# Editing a nanobody against a Bacteroidota response regulator

The starting design was a nanobody (VHH) of 126 residues, seated with its three binding loops against the helices and neighbouring loops of a response regulator from Bacteroidota.

Target sequence: MRTILLLEDDDAIREVIHLILEEENYNVISFRTVSDFSERDKSINADLFLLDVMLPDGSGLDVCEQIKSVQSTPILVMSAHASLKDIQSKCRPSNFIQKPFDIENLLKQIKAHLVQ

Starting design: QVQLVESGGGLVQPGGSLRLSCAASGFDLRNYNGNWVRQPPGKGLEWVSGIRAVGGPTTYADSVEGRFTIIRDNDKKMVYLQMTSLKTEDTAVYYCAKDTIIITDTGVEYIPDVSEGQGTQVTVSS

Computed backbone of the complex, before any changes:
Amino acid sequence: MRTILLLEDDDAIREVIHLILEEENYNVISFRTVSDFSERDKSINADLFLLDVMLPDGSGLDVCEQIKSVQSTPILVMSAHASLKDIQSKCRPSNFIQKPFDIENLLKQIKAHLVQ
Amino acid sequence: QVQLVESGGGLVQPGGSLRLSCAASGFDLRNYNGNWVRQPPGKGLEWVSGIRAVGGPTTYADSVEGRFTIIRDNDKKMVYLQMTSLKTEDTAVYYCAKDTIIITDTGVEYIPDVSEGQGTQVTVSS
């Protein structure tokens, strides 16, 4: 079972993504804030990180940069307002998904990066 | 290919019962809300019932609430509409449809994706 770590502060969005990914037989661990994510059990082997850019206590792009500095695990970034230039200058995620988006597009992107 | 196929319609007397089936193929039904929509003779489409993919209540049009029950079976890739206490007003072609789930910057939106399938005819007549 593949493990996805989700960082998303909106309760409705986090709940829907979490439940749909569990229905796809992923193990999902969700976080609301950068602080909670940073304090996570680092022994958990994440197969993919799914990060929102706008968080109450920081930016998902900084989290993306930190993850890439120590591991090659796929990172998908969700953003409503960041320009492509801002995203590329800060972090080069595996893919970027601009809101609004169809959840099916997210599922396709996740499957594409979890090749087996 | 992606398909939703309706079945189970027929002729029934007022007060009777009928169960419609919607078979899904070519996609994972677990990721979509299910809906039933009907088209009475000479009228446009009217929404009948919905069921969420990810928890939450079933919903019904006022005209069918208490008489119809929408049911999802993800293992069999089926959505059903259990109809009881049927009335002549329920005579229509019944279609099933899935929602698209849209993640926005402010929340989640559900947008029905109504297909132009053949549907299944329900006729309620003495």
């Amino acid at each position: 079972m593949r493990t996805i770590l989700l960082l998303e502060d909106d309760d409705a969005i986090r709940e829907v993504i979490h439940l749909i990914l569990e229905e796809e037989n992923y193990n999902v661990i969700s976080f609301r804030t950068v602080s909670d994510f940073s304090e996570r059990d680092k022994s958990i082997n994440a197969d993919l990180f799914l990060l929102d850019v706008m968080l109450p206590d920081g930016s998902g792009l900084d989290v993306c940069e930190q993850i890439k500095s120590v591991q090659s695990t796929p990172i998908l970034v969700m953003s409503a307002h960041a320009s492509l230039k801002d995203i590329q200058s800060k972090c080069r995620p595996s893919n970027f998904i601009q809101k609004p988006f169809d959840i099916e597009n997210l599922l396709k992107q996740i499957k594409a990066h979890l090749v087996q | 290919q992606v398909q939703l196929v309706e079945s189970g319609g027929g002729l029934v007397q007022p007060g009777g019962s009928l169960r419609l089936s919607c078979a899904a193929s070519g996609f994972d039904l677990r990721n979509y809300n299910g809906n039933w929509v009907r088209q009475p003779p000479g009228k446009g489409l009217e929404w009948v019932s919905g069921i969420r993919a990810v928890g939450g209540p079933t919903t019904y049009a006022d005209s069918v609430e208490g008489r119809f029950t929408i049911i999802r079976d993800n293992d069999k890739k089926m959505v059903y509409l259990q109809m009881t206490s049927l009335k002549t007003e329920d005579t229509a072609v019944y279609y099933c449809a899935k929602d698209t789930i849209i993640i926005t910057d402010t929340g989640v939106e559900y947008i029905p994706d109504v297909s132009e399938g053949q549907g299944t005819q329900v006729t309620v007549s003495s």

Every structure and every judgement of binding here came from computation, not measurement. Residues are numbered sequentially along each chain, without an antibody numbering scheme.

The binder's long third loop, CDR3, ran alongside target residues P100 to I103. Binder I101 and I103 made backbone hydrogen bonds with target I103 and F101, respectively, while binder V108 lay against A12, I13 and V16 of a target helix. Farther along that helix, V54 of the second loop, CDR2, met target L19. The first loop, CDR1, faced an acidic patch, with binder R30, N31 and Y32 reaching target E23, E24 and E104, respectively.

Each trial was made from, and compared with, the best design so far, called the baseline.

## Trial 1: I111E

Binder I111, a CDR3 residue with no lasting target contact, was changed to glutamate. Predicted affinity increased, and the edit entered the baseline.

E111 made no lasting contact either. Elsewhere, binder D28 was no longer close to the like charge of target E24, and binder Y32 lost its hydrogen bond to target E104. These opposing changes did not clearly explain the gain.

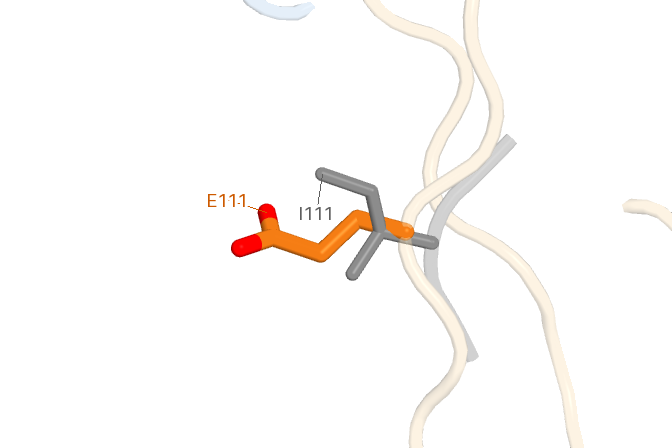
The I111E site, with the old side chain gray and the new one orange; target residues, blue in the close-ups, are too distant to appear here. The close-ups each come from a single predicted structure, whose polar contacts are dashed; a bond that most other predictions lack is treated as absent in the text.

## Trial 2: R30Y

In CDR1, R30 lay against target E23 and formed a salt bridge with it. Replacing it with tyrosine decreased predicted affinity, so arginine stayed.

Y30 still rested on E23 but could not pair with its charge. Binder N31 also came against E23, and the negative binder D28 drew near it. Poorer charge matching at this acidic patch was the likely cost.

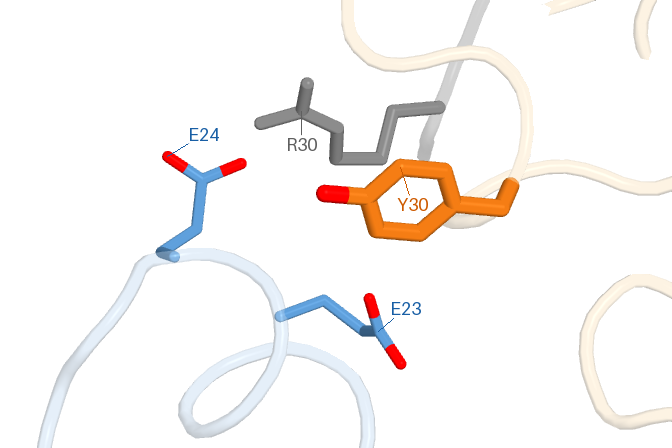
R30Y beside target E23 and E24.

## Trial 3: V54I

V54 in CDR2, which touched target L19 and I20, was lengthened to isoleucine. The result was a decrease in predicted affinity, and the baseline kept valine.

I54 touched the same residues, while binder D28 again approached target E24. The extra carbon found no new partner and may have fitted less comfortably against the helix.

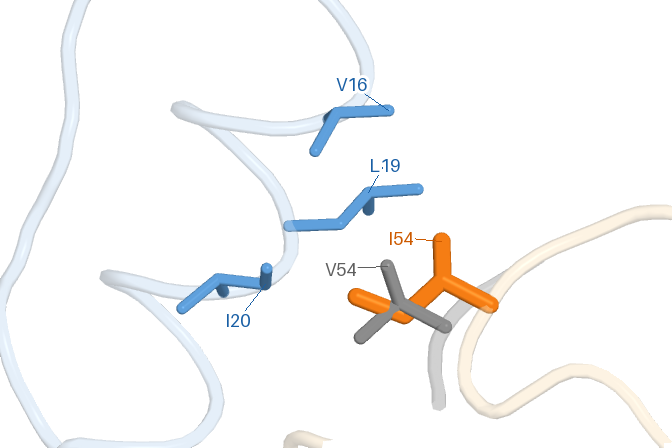
V54I with target V16, L19 and I20.

## Trial 4: I103F and T104M

Two adjacent CDR3 residues were enlarged, I103 to phenylalanine and T104 to methionine. Binder I103 had nestled among target I13, F101 and I103, with a backbone hydrogen bond to F101, and T104 had rested on target P100. Predicted affinity decreased sharply, and neither edit was kept.

The variant could not be placed reliably on the target, leaving its contacts unknown. A rigid ring may have been too bulky for the isoleucine's hydrophobic site, but its effect could not be separated from the methionine's.

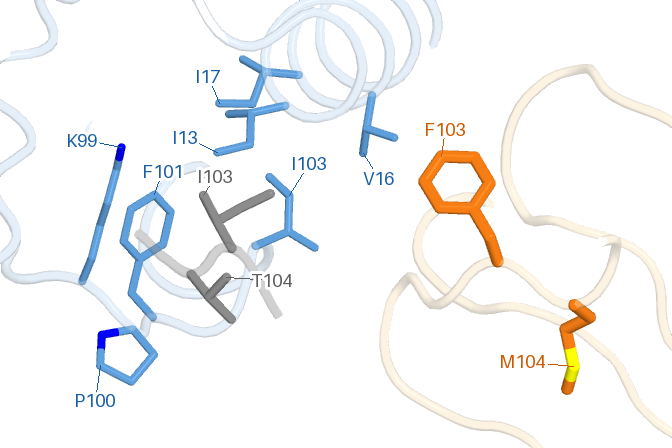
I103F and T104M, laid onto the earlier design's pose, with target I13, V16, I17, K99, P100, F101 and I103.

## Trial 5: N31H

Histidine replaced N31, the CDR1 residue that hydrogen-bonded to target E24. A large increase in predicted affinity followed, making this variant the baseline.

H31 kept the bond to E24, added one to target E104, and lay against target E104 and L107. With two nitrogens and a flat face, its ring probably suited a site that mixed carboxylates with a leucine, letting it bridge two helices. The gain came even though binder D28 was again near E24.

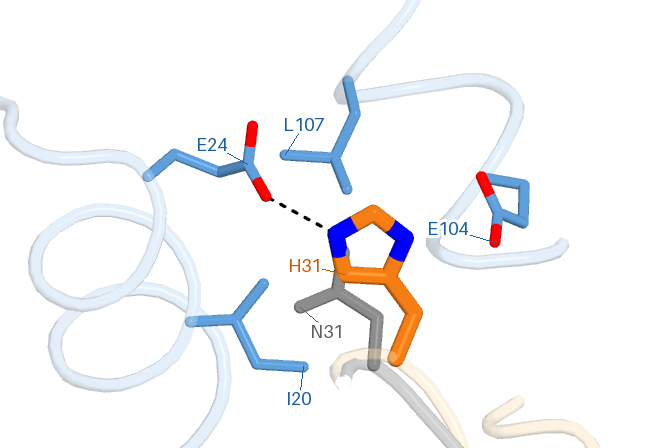
N31H among target I20, E24, E104 and L107.

## Trial 6: E109V

E109 in CDR3 had no regular partner on the target and was changed to valine. Predicted affinity stayed about the same, and the edit was not retained.

V109 likewise found no partner, which may be why exchanging a charge for a hydrophobic group mattered so little.

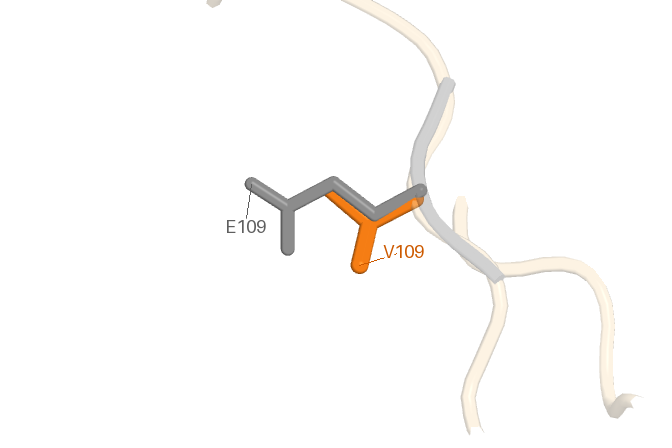
E109V, with no target residue near enough to draw.

## Trial 7: E109D and P112R

Binder E109 was shortened to aspartate, and P112, also in CDR3, became arginine. Neither original residue had touched the target consistently. Together the edits increased predicted affinity, and both were carried forward.

D109 and R112 also lacked stable target contacts, so the interface offered no direct explanation. A change in the loop's flexibility or charge was possible, but neither edit could be credited alone.

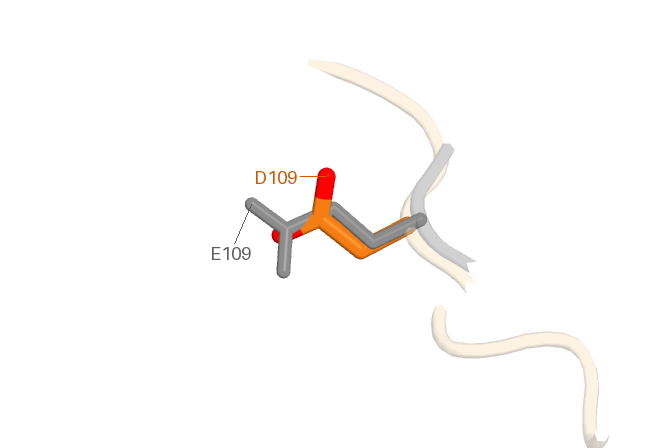
The E109D site, with no target residue within drawing range.

## Trial 8: Y32F and V54Y

Y32 in CDR1, which lay against target E104 and hydrogen-bonded to it, became phenylalanine. At the same time, binder V54, on target L19 and I20, became tyrosine. Predicted affinity decreased, leaving the baseline as it was.

F32 still touched E104 but lacked the hydroxyl for the hydrogen bond. Y54 kept the valine's partners and also reached target V16. The missing bond, the added bulk against the helix, or both could have been responsible.

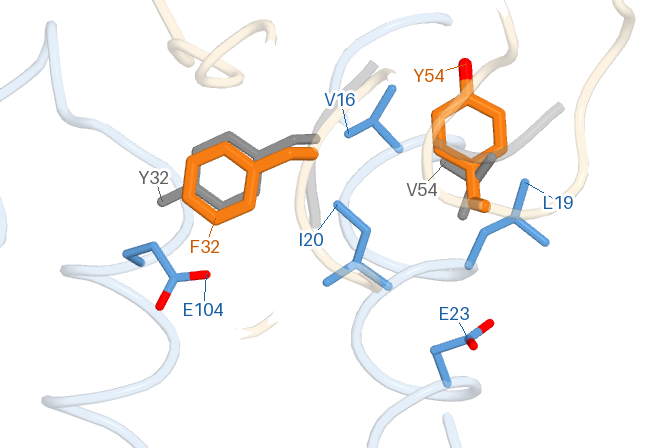
V54Y and Y32F with target V16, L19, I20, E23 and E104.

## Trial 9: I102V and T106V

Valine replaced both I102 and T106 in CDR3. I102 had rested on target F101 and D102, whereas T106 only grazed target D10. There was little change in predicted affinity, and the pair was set aside.

V102 merely brushed target P100 and F101, and V106 remained at the fringe of D10. Close side-chain contact at binder position 102 appeared dispensable, unless the second edit had masked a loss.

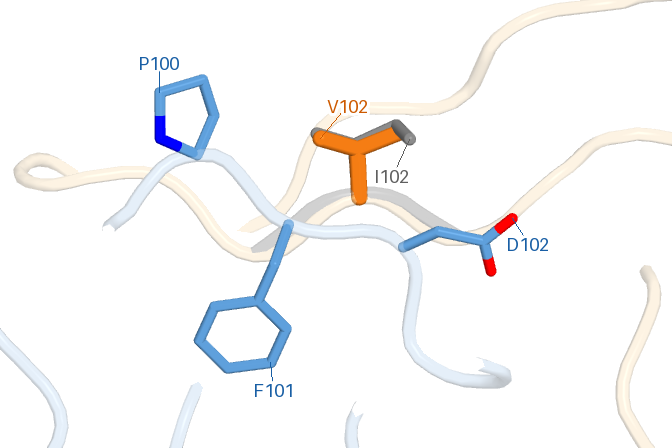
I102V beside target P100, F101 and D102.

## Trial 10: T106V

Binder T106, in glancing contact with target D10, was next changed to valine on its own. Predicted affinity was essentially unchanged, and threonine remained.

The similarly shaped V106 touched D10 just as lightly, suggesting that the hydroxyl contributed little. This also made hidden compensation in the previous trial less likely.

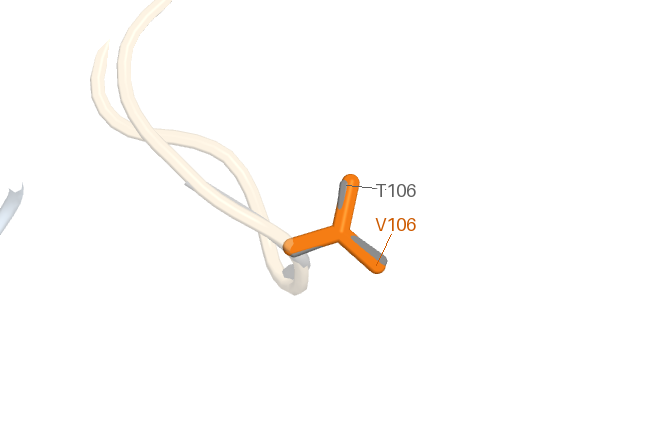
T106V, with no target residue close enough to be shown.

## Trial 11: H31N and I103K

Binder H31 was returned to asparagine, and binder I103 became lysine. The histidine had bridged target E24 and E104 and touched L107; the isoleucine had sat among target I13, F101 and I103, bonded to the backbone of F101. The pair decreased predicted affinity steeply and was discarded.

No dependable bound arrangement emerged. Asparagine had already fared much worse than histidine in trial 5, and placing a charge among hydrophobic residues plausibly added a penalty, although the lysine's share was not isolated.

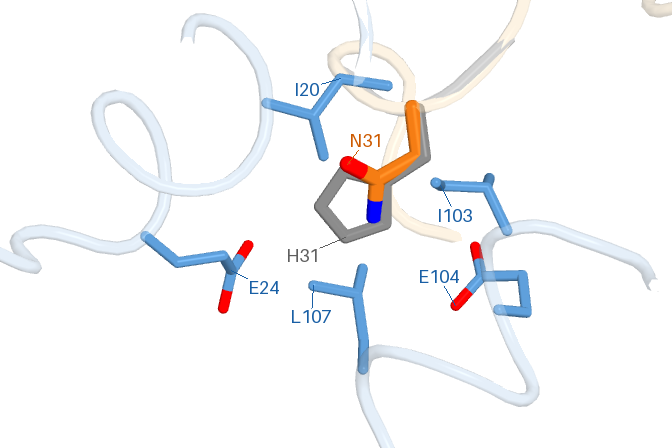
H31N, laid onto the earlier design's pose, with target I20, E24, I103, E104 and L107.

## Trial 12: D28K

D28 in CDR1 sat near the like charge of target E24, and lysine reversed its sign. Predicted affinity held roughly level, so the baseline kept aspartate.

K28 only skimmed target E104, and binder R30 lost its hydrogen bond to the backbone of target E23. That loss may have offset the relief of repulsion, or the repulsion may have been minor all along.

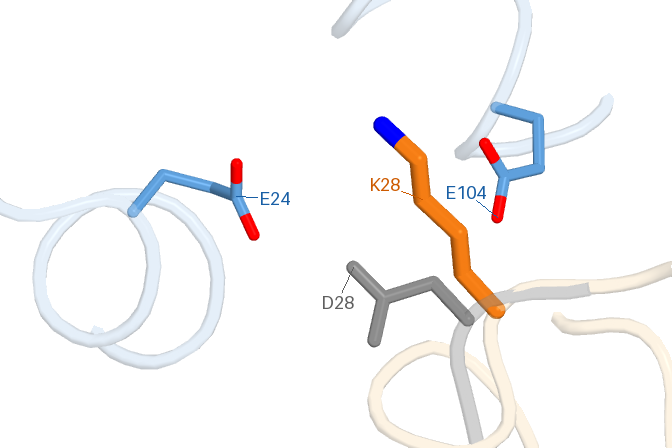
D28K with target E24 and E104.

## Trial 13: I102F

Binder I102, lying on target F101 and D102, was enlarged to phenylalanine. The edit made no appreciable difference to predicted affinity and was not adopted.

F102 kept the same partners, and binder I103 gained contact with target I17. Since both valine and phenylalanine were tolerated, position 102 seemed undemanding about the size of its hydrophobic side chain.

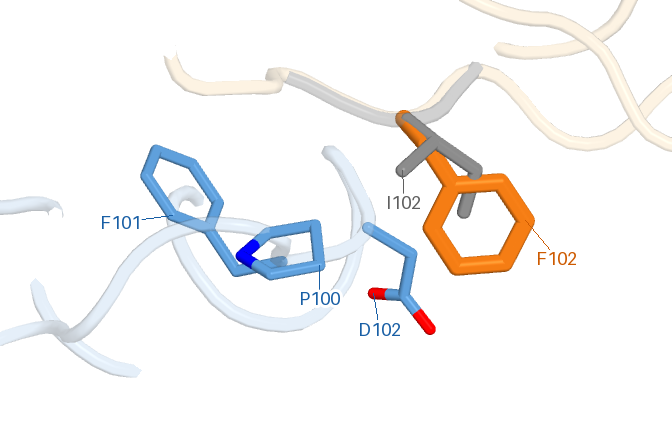
I102F beside target P100, F101 and D102.

## Trial 14: V54I

Isoleucine was tried again in place of binder V54, which still touched target L19 and I20 in the updated baseline. Once more predicted affinity decreased, and valine stayed.

I54 had the same partners, so the contacts alone did not explain the loss. Its recurrence in a second background suggested a local preference for the smaller residue, consistent with the variant containing V54Y.

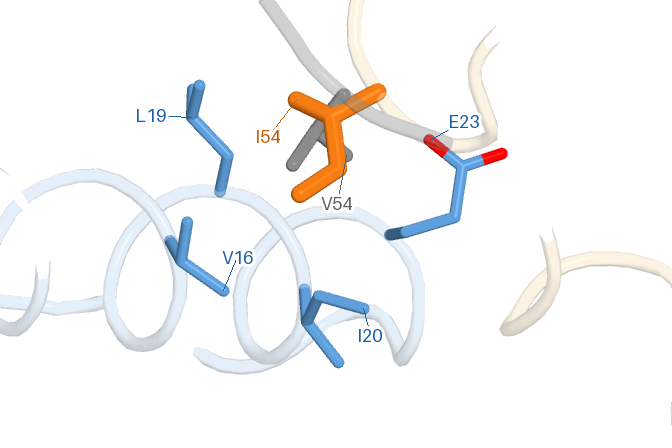
V54I with target V16, L19, I20 and E23.

## Trial 15: Y32L

Leucine replaced binder Y32, which leaned on target E104 and hydrogen-bonded to it. The decrease in predicted affinity was large, and tyrosine was retained.

L32 had no persistent target contact, and a new contact between binder H31 and target I20 did not compensate. Phenylalanine had stayed against E104 in trial 8, and trial 1 had improved despite losing the hydrogen bond. The reach and flat face of the aromatic ring therefore probably mattered beyond the hydroxyl alone.

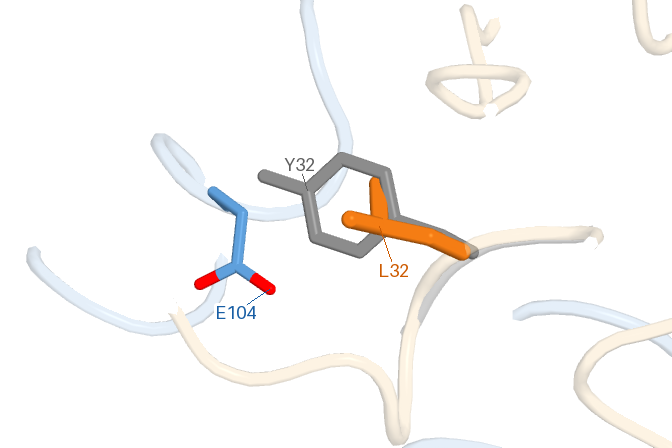
Y32L beside target E104.

## The design with N31H, E109D, I111E and P112R

The best design overall was the baseline established in trial 7. Its predicted affinity was far higher than that of the start, and its interface was modelled with confidence.

Final design: QVQLVESGGGLVQPGGSLRLSCAASGFDLRHYNGNWVRQPPGKGLEWVSGIRAVGGPTTYADSVEGRFTIIRDNDKKMVYLQMTSLKTEDTAVYYCAKDTIIITDTGVDYERDVSEGQGTQVTVSS

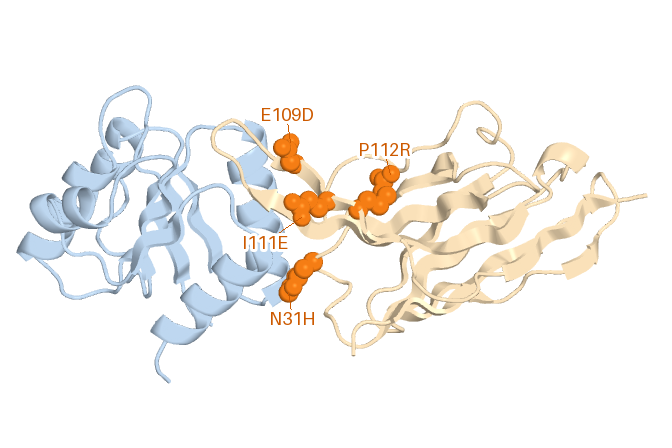
The whole final complex, with the target pale blue, the binder pale orange and the side chains that differ from the start as orange spheres.

## What this target wants from a binder

The predictions favored a binder that served two kinds of surface. At the hydrophobic one, binder I101 and I103 paired their backbones with the target and, with V108, laid aliphatic side chains against it. Both variants that put a ring or a charge at binder position 103 fared very poorly, although each carried a second edit. Against target L19 and I20, the small binder V54 was preferred to anything larger that was tried.

At the acidic surface of target E23, E24 and E104, the predictions favored a positive arginine at binder position 30, a bridging histidine at 31 and an aromatic, hydrogen-bonding tyrosine at 32. Binder positions 28, 102, 106 and 109 tolerated the substitutions tried, while E111 and the D109 and R112 pair helped without lasting target contact. The changes to avoid, on these predictions, were enlarging binder V54, disturbing binder I103, removing the charge of R30, and giving up the rings of H31 or Y32.